Side-chain substitutions in a minibinder against bacterial DNA polymerase subunit beta

The target was a bacterial protein annotated as DNA polymerase subunit beta, possibly a single domain of it. All structures and all changes in binding described here were computed, and none was checked by measurement.

Target sequence: MKKTPPSKPRKVKEATIEYAVRKIKVNSAVVRERIPFDPKKIAAFCKRWKISEFSFFGSVLREDFRPDSDVDVLVSFEPNAGWSLFDLVSMQEELEVMFKRKVDLVEKEAIRNPYRRHAILAGREIIHAIN

Starting design: MELSPTNKRLLKQLLDYKKIVDTLGGKEHREAFEIYLKAKKFLGKSIKRNFAEERELMMRELGIYNQ

The predicted pose of the binder on its target:
């Protein structure tokens, strides 16, 4: 006895979205599916260690990432943070606990090879930044 | 080709720590040496990202030669 609501036609072209641009690189949402992390925990980690930029790079951003792959992390520090080699190792171990897998922590200023530097910086996915 | 300023600073820290490790005995030496090995591995990876030549220089400074 009651009415039957009409359905509206939809006109959406999501199926025509250019997929080729996204094949080379995944975004932060896909990284979260691959690596369980909480953005709030990353922000707190960066604050404690005076990290001005925290990025993922390497295979975690590509389709060849495997469940047993290491996670490559690139960090920059606030000026005059002054962390020692042993502090860097501690940061890496803390991230390994957080991500539950091997982490390769890389300081941006330690990279001098122009080809590797260009590739890493061009392909990185910034997760946290303060500047 | 020379080590980056960052890697030079880190290498000095590793060398200074190794001197302390070499003064220890027993369980203290074993625990400190484990930390040294982790730090050495970390720095080795940092140097390798640049050039194999820099890695060889690090090994010479630590008294470990690739003959």
């Amino acid at each position: 006895m009651k009415k039957t609501p009409p359905s509206k036609p939809r006109k959406v072209k999501e199926a025509t979205i250019e997929y080729a641009v996204r094949k080379i690189k995944v975004n932060s949402a896909v990284v979260r599916e691959r690596i369980p992390f909480d953005p709030k925990k990353i922000a707190a980690f960066c604050k404690r260690w005076k990290i001005s930029e925290f990025s993922f790079f390497g295979s975690v951003l590509r389709e060849d990432f495997r469940p047993d792959s290491d996670v490559d992390v690139l960090v920059s520090f606030e000026p005059n943070a002054g962390w020692s080699l042993f502090d860097l190792v501690s940061m890496q171990e803390e991230l390994e606990v957080m991500f539950k897998r091997k982490v390769d922590l890389v300081e941006k200023e330690a990279i001098r090879n122009p080809y590797r530097r260009h590739a890493i910086l061009a392909g990185r996915e910034i997760i946290h930044a303060i500047n | 080709m020379e080590l980056s300023p960052t890697n030079k600073r880190l290498l000095k820290q590793l060398l200074d720590y190794k001197k302390i490790v070499d003064t220890l005995g027993g369980k203290e030496h074993r625990e400190a040496f484990e930390i040294y090995l982790k730090a050495k591995k970390f720095l080795g990876k940092s140097i390798k990202r640049n050039f194999a030549e820099e890695r060889e220089l690090m090994m010479r400074e630590l008294g470990i030669y690739n003959q």

The starting design, a 67-residue minibinder, lay against the target with two helices. On helix 1, L10 and L14 met target L85, with L10 also reaching L88, and Y17 rested against target F86. Binder R9 and Q13 hydrogen-bonded to the backbone of target W83 and L85, respectively. On helix 2, I35 and A39 met target F86, and F42 sat among target L85, L88, V89, Q92 and L105.

Around this largely nonpolar patch, binder K38 and R49 formed salt bridges with target E93 and D104. Binder E2, S4, T6 and N50 lay along the target stretch from A110 to N113. Each variant was made from the best design available at that point, called the parent, and was compared with it.

1. Y17->V replaced the helix 1 tyrosine that rested against target F86. When binding was modelled for this variant, the result was a loss relative to the parent, which was kept. V17 still touched F86, while binder F42 lost its contact with target L105. A short, branched side chain probably covered the phenylalanine less well than a broad ring had.

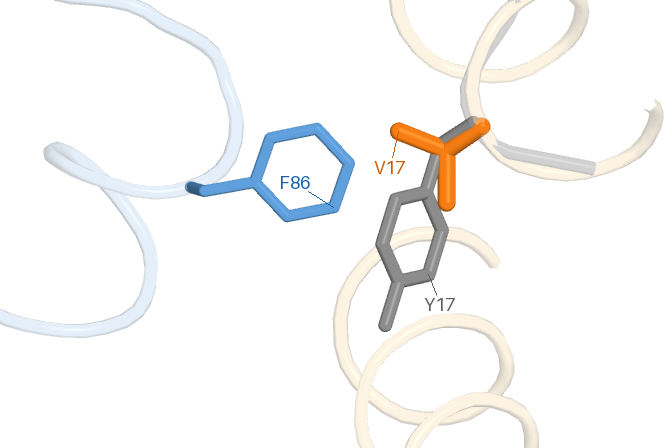
Y17->V beside target F86, with the old side chain in gray, the new one in orange and target residues in blue. The close-ups each come from a single predicted structure, whose polar contacts are dashed; the discussion ignores those that don't recur across predictions.

2. Q13->Y changed a helix 1 glutamine that touched target S84 and hydrogen-bonded to the backbone of L85. Carrying it, the binder was predicted to be severely impaired, and Q13 stayed. The variant could not be placed on the target with confidence, so its contacts were unknown. A rigid, bulky ring may have been unable to fit where a slender amide had reached the target's main chain.

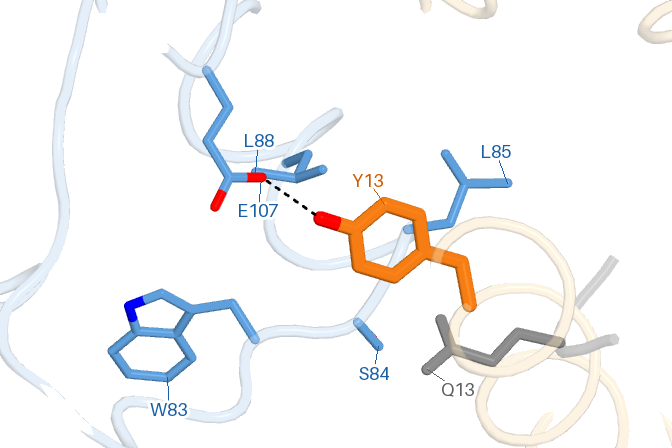
Q13->Y with target W83, S84, L85, L88 and E107.

3. R49->K was built at a helix 2 arginine that paired with target D104 and lay against V106. The variant was computed to be the weaker binder and was dropped. K49 paired with target D72 instead and came close to the like-charged R116. Binder K45 took over the bridge to D104, and binder N50 lost its contact with target I111 and a hydrogen bond to N113. Repulsion from R116 was a plausible cost: the substitution conserved the charge but put it in a different place.

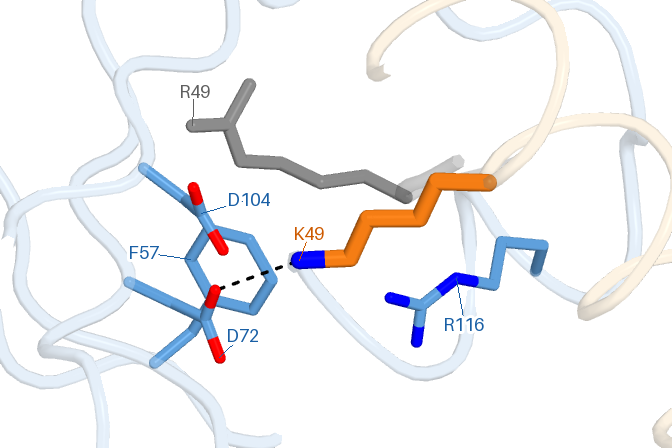
R49->K with target F57, D72, D104 and R116, the old binder overlaid on the new pose.

4. E2->N altered the binder's N-terminal loop, where the backbone of E2 hydrogen-bonded to target R112. What followed for predicted binding was no net effect, and the parent remained. N2 made no lasting contact with the target. A hydrogen bond from a presumably mobile chain end seemed to be worth little.

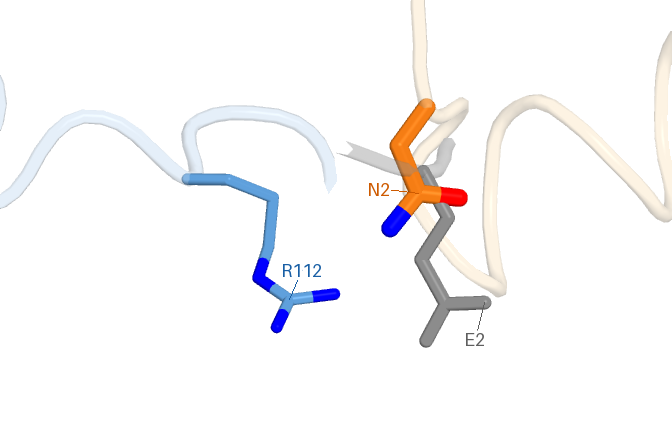
E2->N near target R112.

5. Y17->L put leucine in place of the tyrosine against target F86. Swapped into the parent, it sharply impaired modelled binding and was discarded. L17 still touched F86, so the contacts alone did not explain the size of the loss. Taken with the valine result, it suggested that a hydrophobic side chain was not enough and that the flat aromatic face mattered.

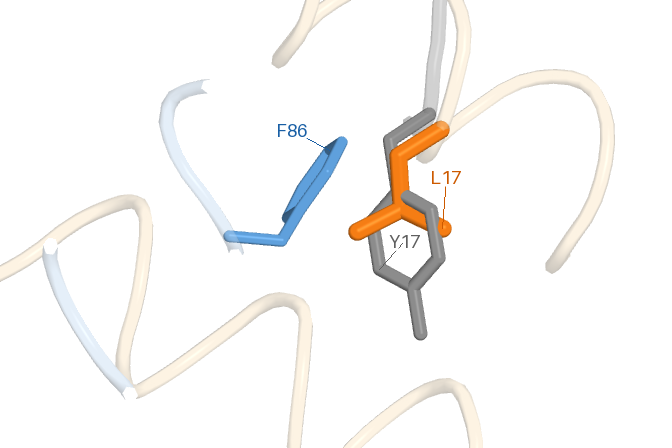
Y17->L beside target F86.

6. K41->Q removed the charge from a helix 2 lysine that had no persistent contact with the target. Against the parent, the prediction was equivalent binding, and K41 was kept. Q41 did not engage the target either. The position probably faced enough solvent to accept either polar side chain.

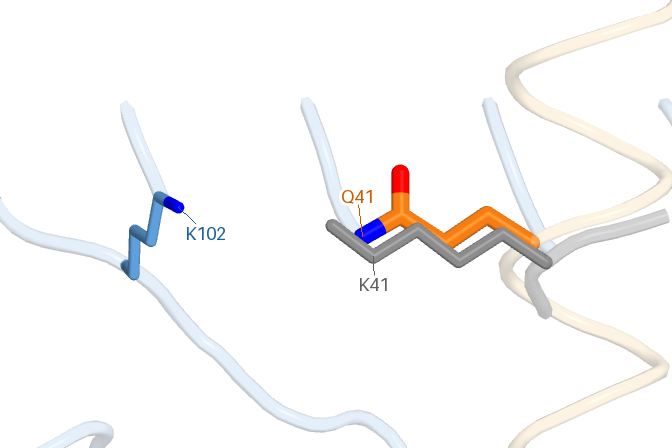
K41->Q with target K102.

7. F42->D replaced the helix 2 phenylalanine that sat among target L85, L88, V89, Q92 and L105. The computed result was a large loss of binding relative to the parent, which was retained. No reliable bound arrangement emerged. Aspartate would have left much of the ring's space empty and brought a charge into mostly nonpolar surroundings, where shedding its water would be costly. Either effect could have upset the interface.

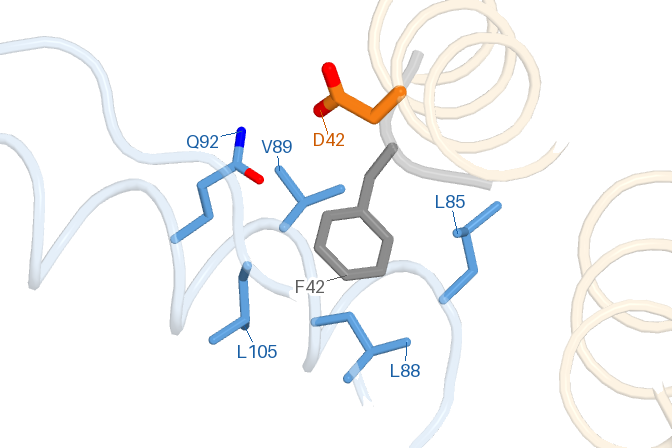
F42->D with target L85, L88, V89, Q92 and L105.

8. R49->P exchanged the arginine that met target D104 and V106 for proline. With this substitution, the binder was essentially unchanged in predicted binding, and R49 stayed. P49 lay against target R116, binder K45 again picked up D104, and binder N7 gained a hydrogen bond to the backbone of target A110. Binder N50 lost its contact with target I111 and its hydrogen bonds to A110 and R112. The arginine's salt bridge thus appeared replaceable. Proline, unlike lysine, brought no positive charge toward R116, which may be why the two fared differently.

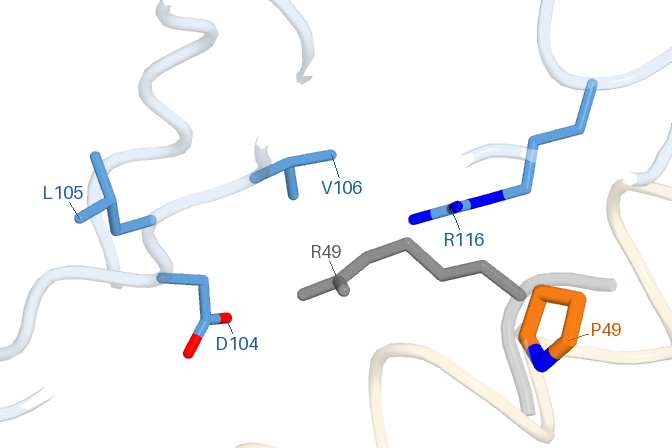
R49->P with target D104, L105, V106 and R116.

9. Y17->F removed only the hydroxyl from the ring that lay against target F86. The variant was modelled as neither stronger nor weaker than the parent and was not adopted. F17 kept the contact with F86. Since phenylalanine served where valine and leucine had not, the ring was likely the useful part of the tyrosine.

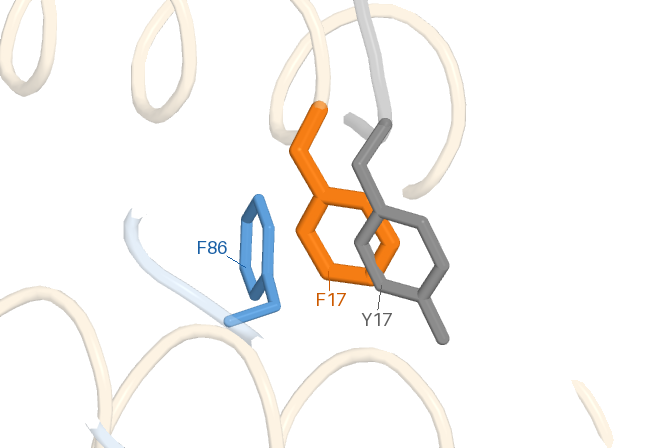
Y17->F beside target F86.

10. K45->F changed a helix 2 lysine that only grazed target D104. What followed was a severe impairment of predicted binding, so K45 was kept. The complex could not be modelled with confidence, leaving the cause uncertain. A large nonpolar ring probably suited the neighborhood of an acidic residue poorly, and it could not form the salt bridge that K45 had made in both position 49 variants.

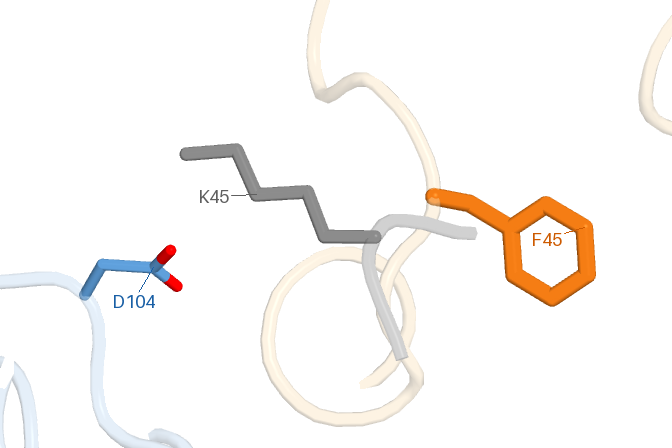
K45->F with target D104, the variant overlaid on the earlier design's pose.

11. E54->D shortened an acidic helix 2 side chain that had no regular contact with the target. Introduced into the parent, it boosted computed binding, and this variant became the new parent. D54 came just within reach of target N113 and R116. The shorter side chain may have held its negative charge more favorably near the arginine, although such marginal contacts did not fully explain the gain.

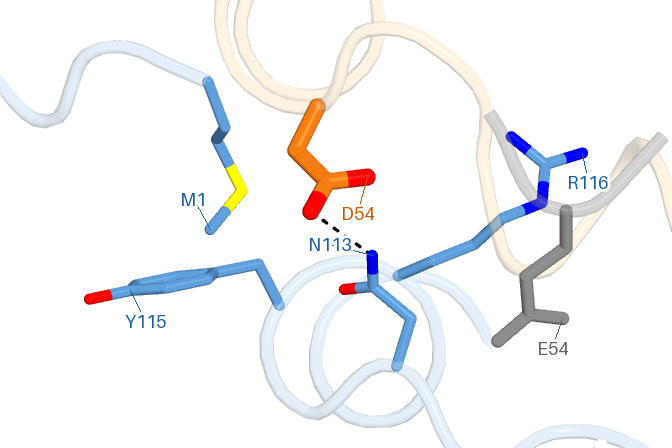
E54->D with target M1, N113, Y115 and R116, the old binder overlaid on the new pose.

12. A52->K put a long, positive side chain at a helix 2 position that did not engage the target. Compared with the parent, now carrying D54, predicted binding was weaker, and A52 stayed. K52 also remained clear of the target, but the binder settled differently. Binder E53 gained a salt bridge to target R116, and the backbone of binder E2 regained its hydrogen bond to R112. Binder T6 lost a hydrogen bond that it made in the parent to the backbone of target E109. The effect was presumably indirect, and these exchanges did not clearly account for it.

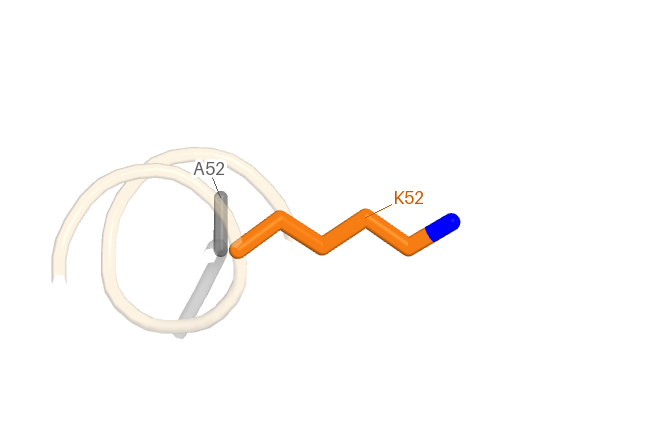
A52->K, with no target residue close enough to be drawn.

13. Y17->F was tried in the D54 parent, again at the ring resting against target F86. The modelled result was parity with the parent, so tyrosine remained. F17 still met F86, consistent with the hydroxyl contributing little.

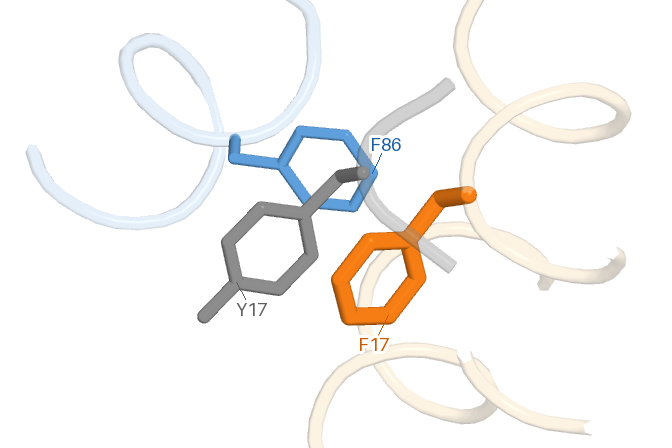
Y17->F and target F86.

14. S4->Q enlarged a residue in the binder's N-terminal loop that lay against target R112. Carrying it, the binder was impaired in computed binding, and the substitution was set aside. Q4 still touched R112, but the binder moved on the target. The small serine may have allowed a close approach that the longer glutamine disturbed.

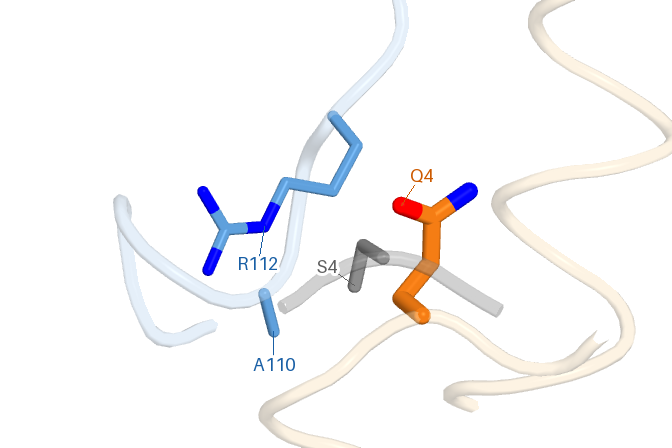
S4->Q with target A110 and R112.

15. R55->G removed a helix 2 side chain that made no sustained contact with the target. The variant was predicted to bind neither more nor less strongly, and the parent was kept. The binder repositioned, bringing G55 to the fringe of target N113 and Y115 and restoring the backbone hydrogen bond from binder E2 to target R112. The arginine apparently contributed little to the interface, although glycine generally makes a helix less stable.

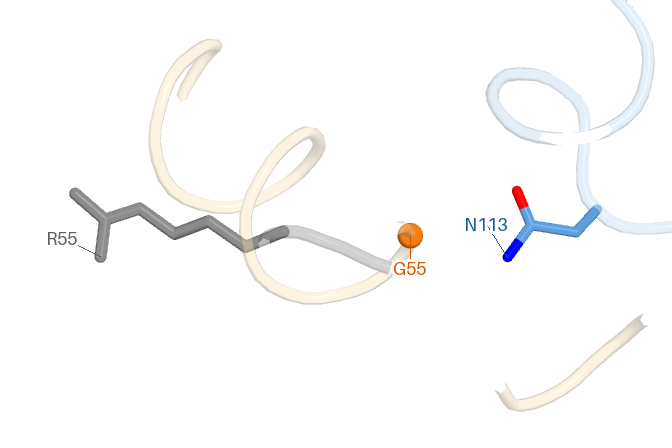
R55->G with target N113, the old binder overlaid on the new pose.

16. N50->Q lengthened a well-connected helix 2 asparagine. N50 hydrogen-bonded to the backbone of target A110, R112 and N113, touched I111 and R112, and made a further bond to N113 through its own backbone. What followed for predicted binding was enhancement, and the variant, with both Q50 and D54, became the parent. Q50 itself no longer engaged the target. The binder took up a new position in which its E53 lay against target N113 and R116 and hydrogen-bonded to N113 through its backbone. Binder T6 lost its bond to target E109, and binder F42 lost contact with L105. The gain probably came from the new seating of helix 2, which suggested that a residue rich in hydrogen bonds could still hold a binder in a less favorable position.

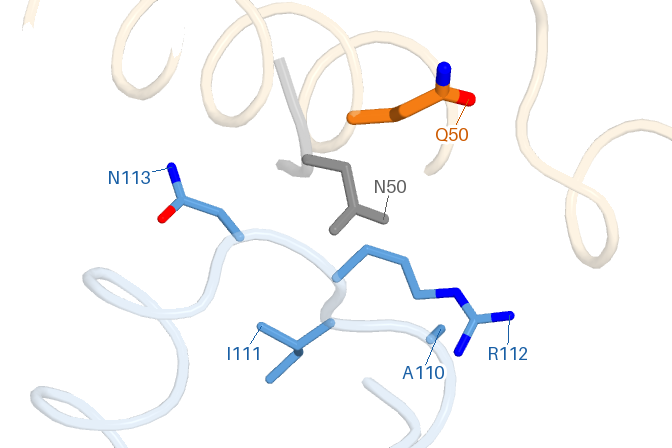
N50->Q with target A110, I111, R112 and N113.

17. L10->P replaced the helix 1 leucine that met target L85 and L88. Swapped into the new parent, it impaired modelled binding, and L10 stayed. P10 reached only L85, and binder R49 lost its contact with target V106. Proline covered less of the nonpolar patch and, lacking a backbone NH, may also have distorted the helix.

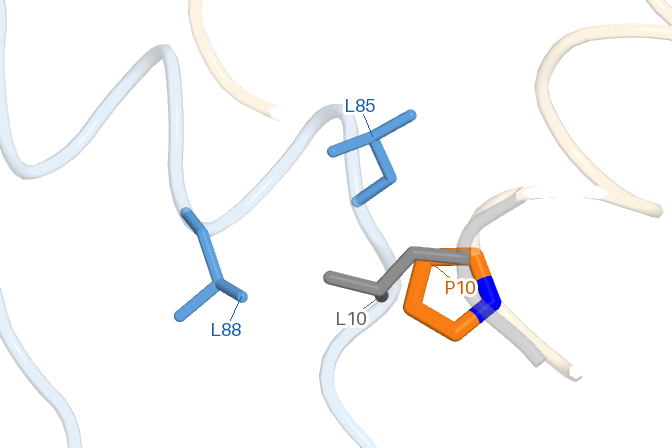
L10->P with target L85 and L88.

18. Q67->D placed an acidic side chain at the binder's C-terminal residue, which had no stable contact with the target. Relative to the parent, computed binding was equivalent, and Q67 was retained. D67 also stayed free of the target, so the added charge probably faced solvent.

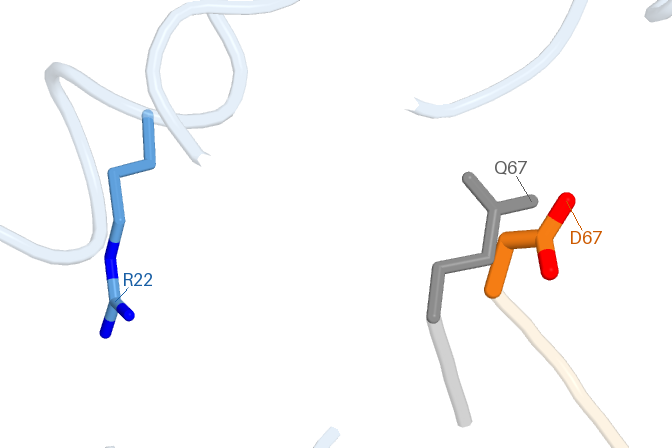
Q67->D with target R22.

19. Y17->F was made in the parent carrying Q50 and D54, where the tyrosine still lay against target F86. The predicted result was once more parity, and the parent stood. F17 preserved the contact, so the two aromatic residues appeared interchangeable even after the binder had moved.

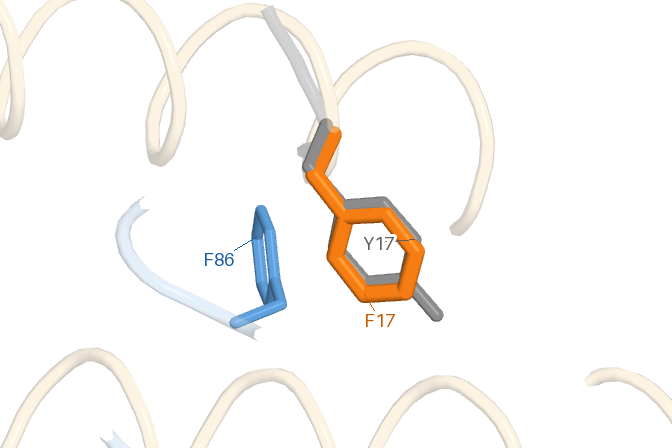
Y17->F next to target F86.

The best design overall was therefore variant 16, which combined E54->D and N50->Q and was predicted to bind far better than the starting design.

Final design: MELSPTNKRLLKQLLDYKKIVDTLGGKEHREAFEIYLKAKKFLGKSIKRQFAEDRELMMRELGIYNQ

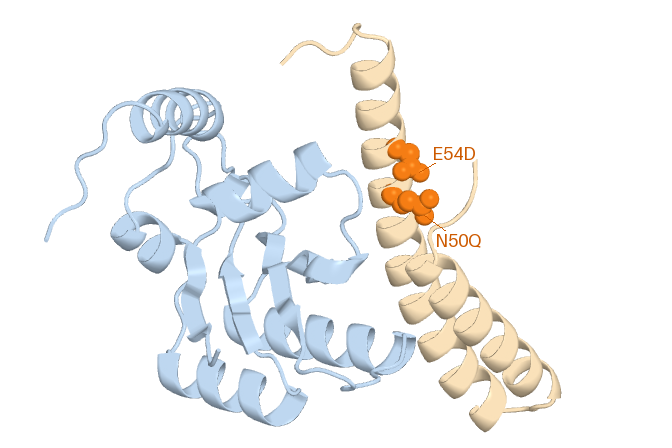
The whole final complex, with the target in pale blue, the binder in pale orange and the side chains that differ from the start as orange spheres.

The final interface was modelled with confidence and retained the contacts around target L85 and F86. Binder K38 still paired with target E93, and K45 now bridged to D104, while R49 kept only its contact with V106. Helix 2 also reached further along the target, with E53 against N113 and R116, L57 against P114 and Y115, and R60 against Y115. Binder K41 lay near the like-charged target K102.

What the predictions favored on this target was, first, good coverage of the nonpolar patch formed by L85, F86, L88 and V89. That meant a large hydrophobic residue such as phenylalanine at binder position 42, leucine at 10 and an aromatic ring, tyrosine or phenylalanine, at 17. Binder L14, I35 and A39 completed this surface, though they were never varied. At the rim, the models favored glutamine at 13 to reach the target backbone, lysine at 45 beside target D104 and a small residue at 4. They also preferred glutamine at 50 and aspartate at 54, apparently because of how helix 2 then sat against the target stretch from N113 to R116.

The predictions argued against a charge at binder position 42, valine or leucine at 17, proline at 10, and bulky rings at 13 or 45. They also disfavored lysine at 49, where it approached target R116, and at 52, for less clear reasons. Positions 2, 41, 55 and 67 tolerated the substitutions tried and appeared to carry little of the interface.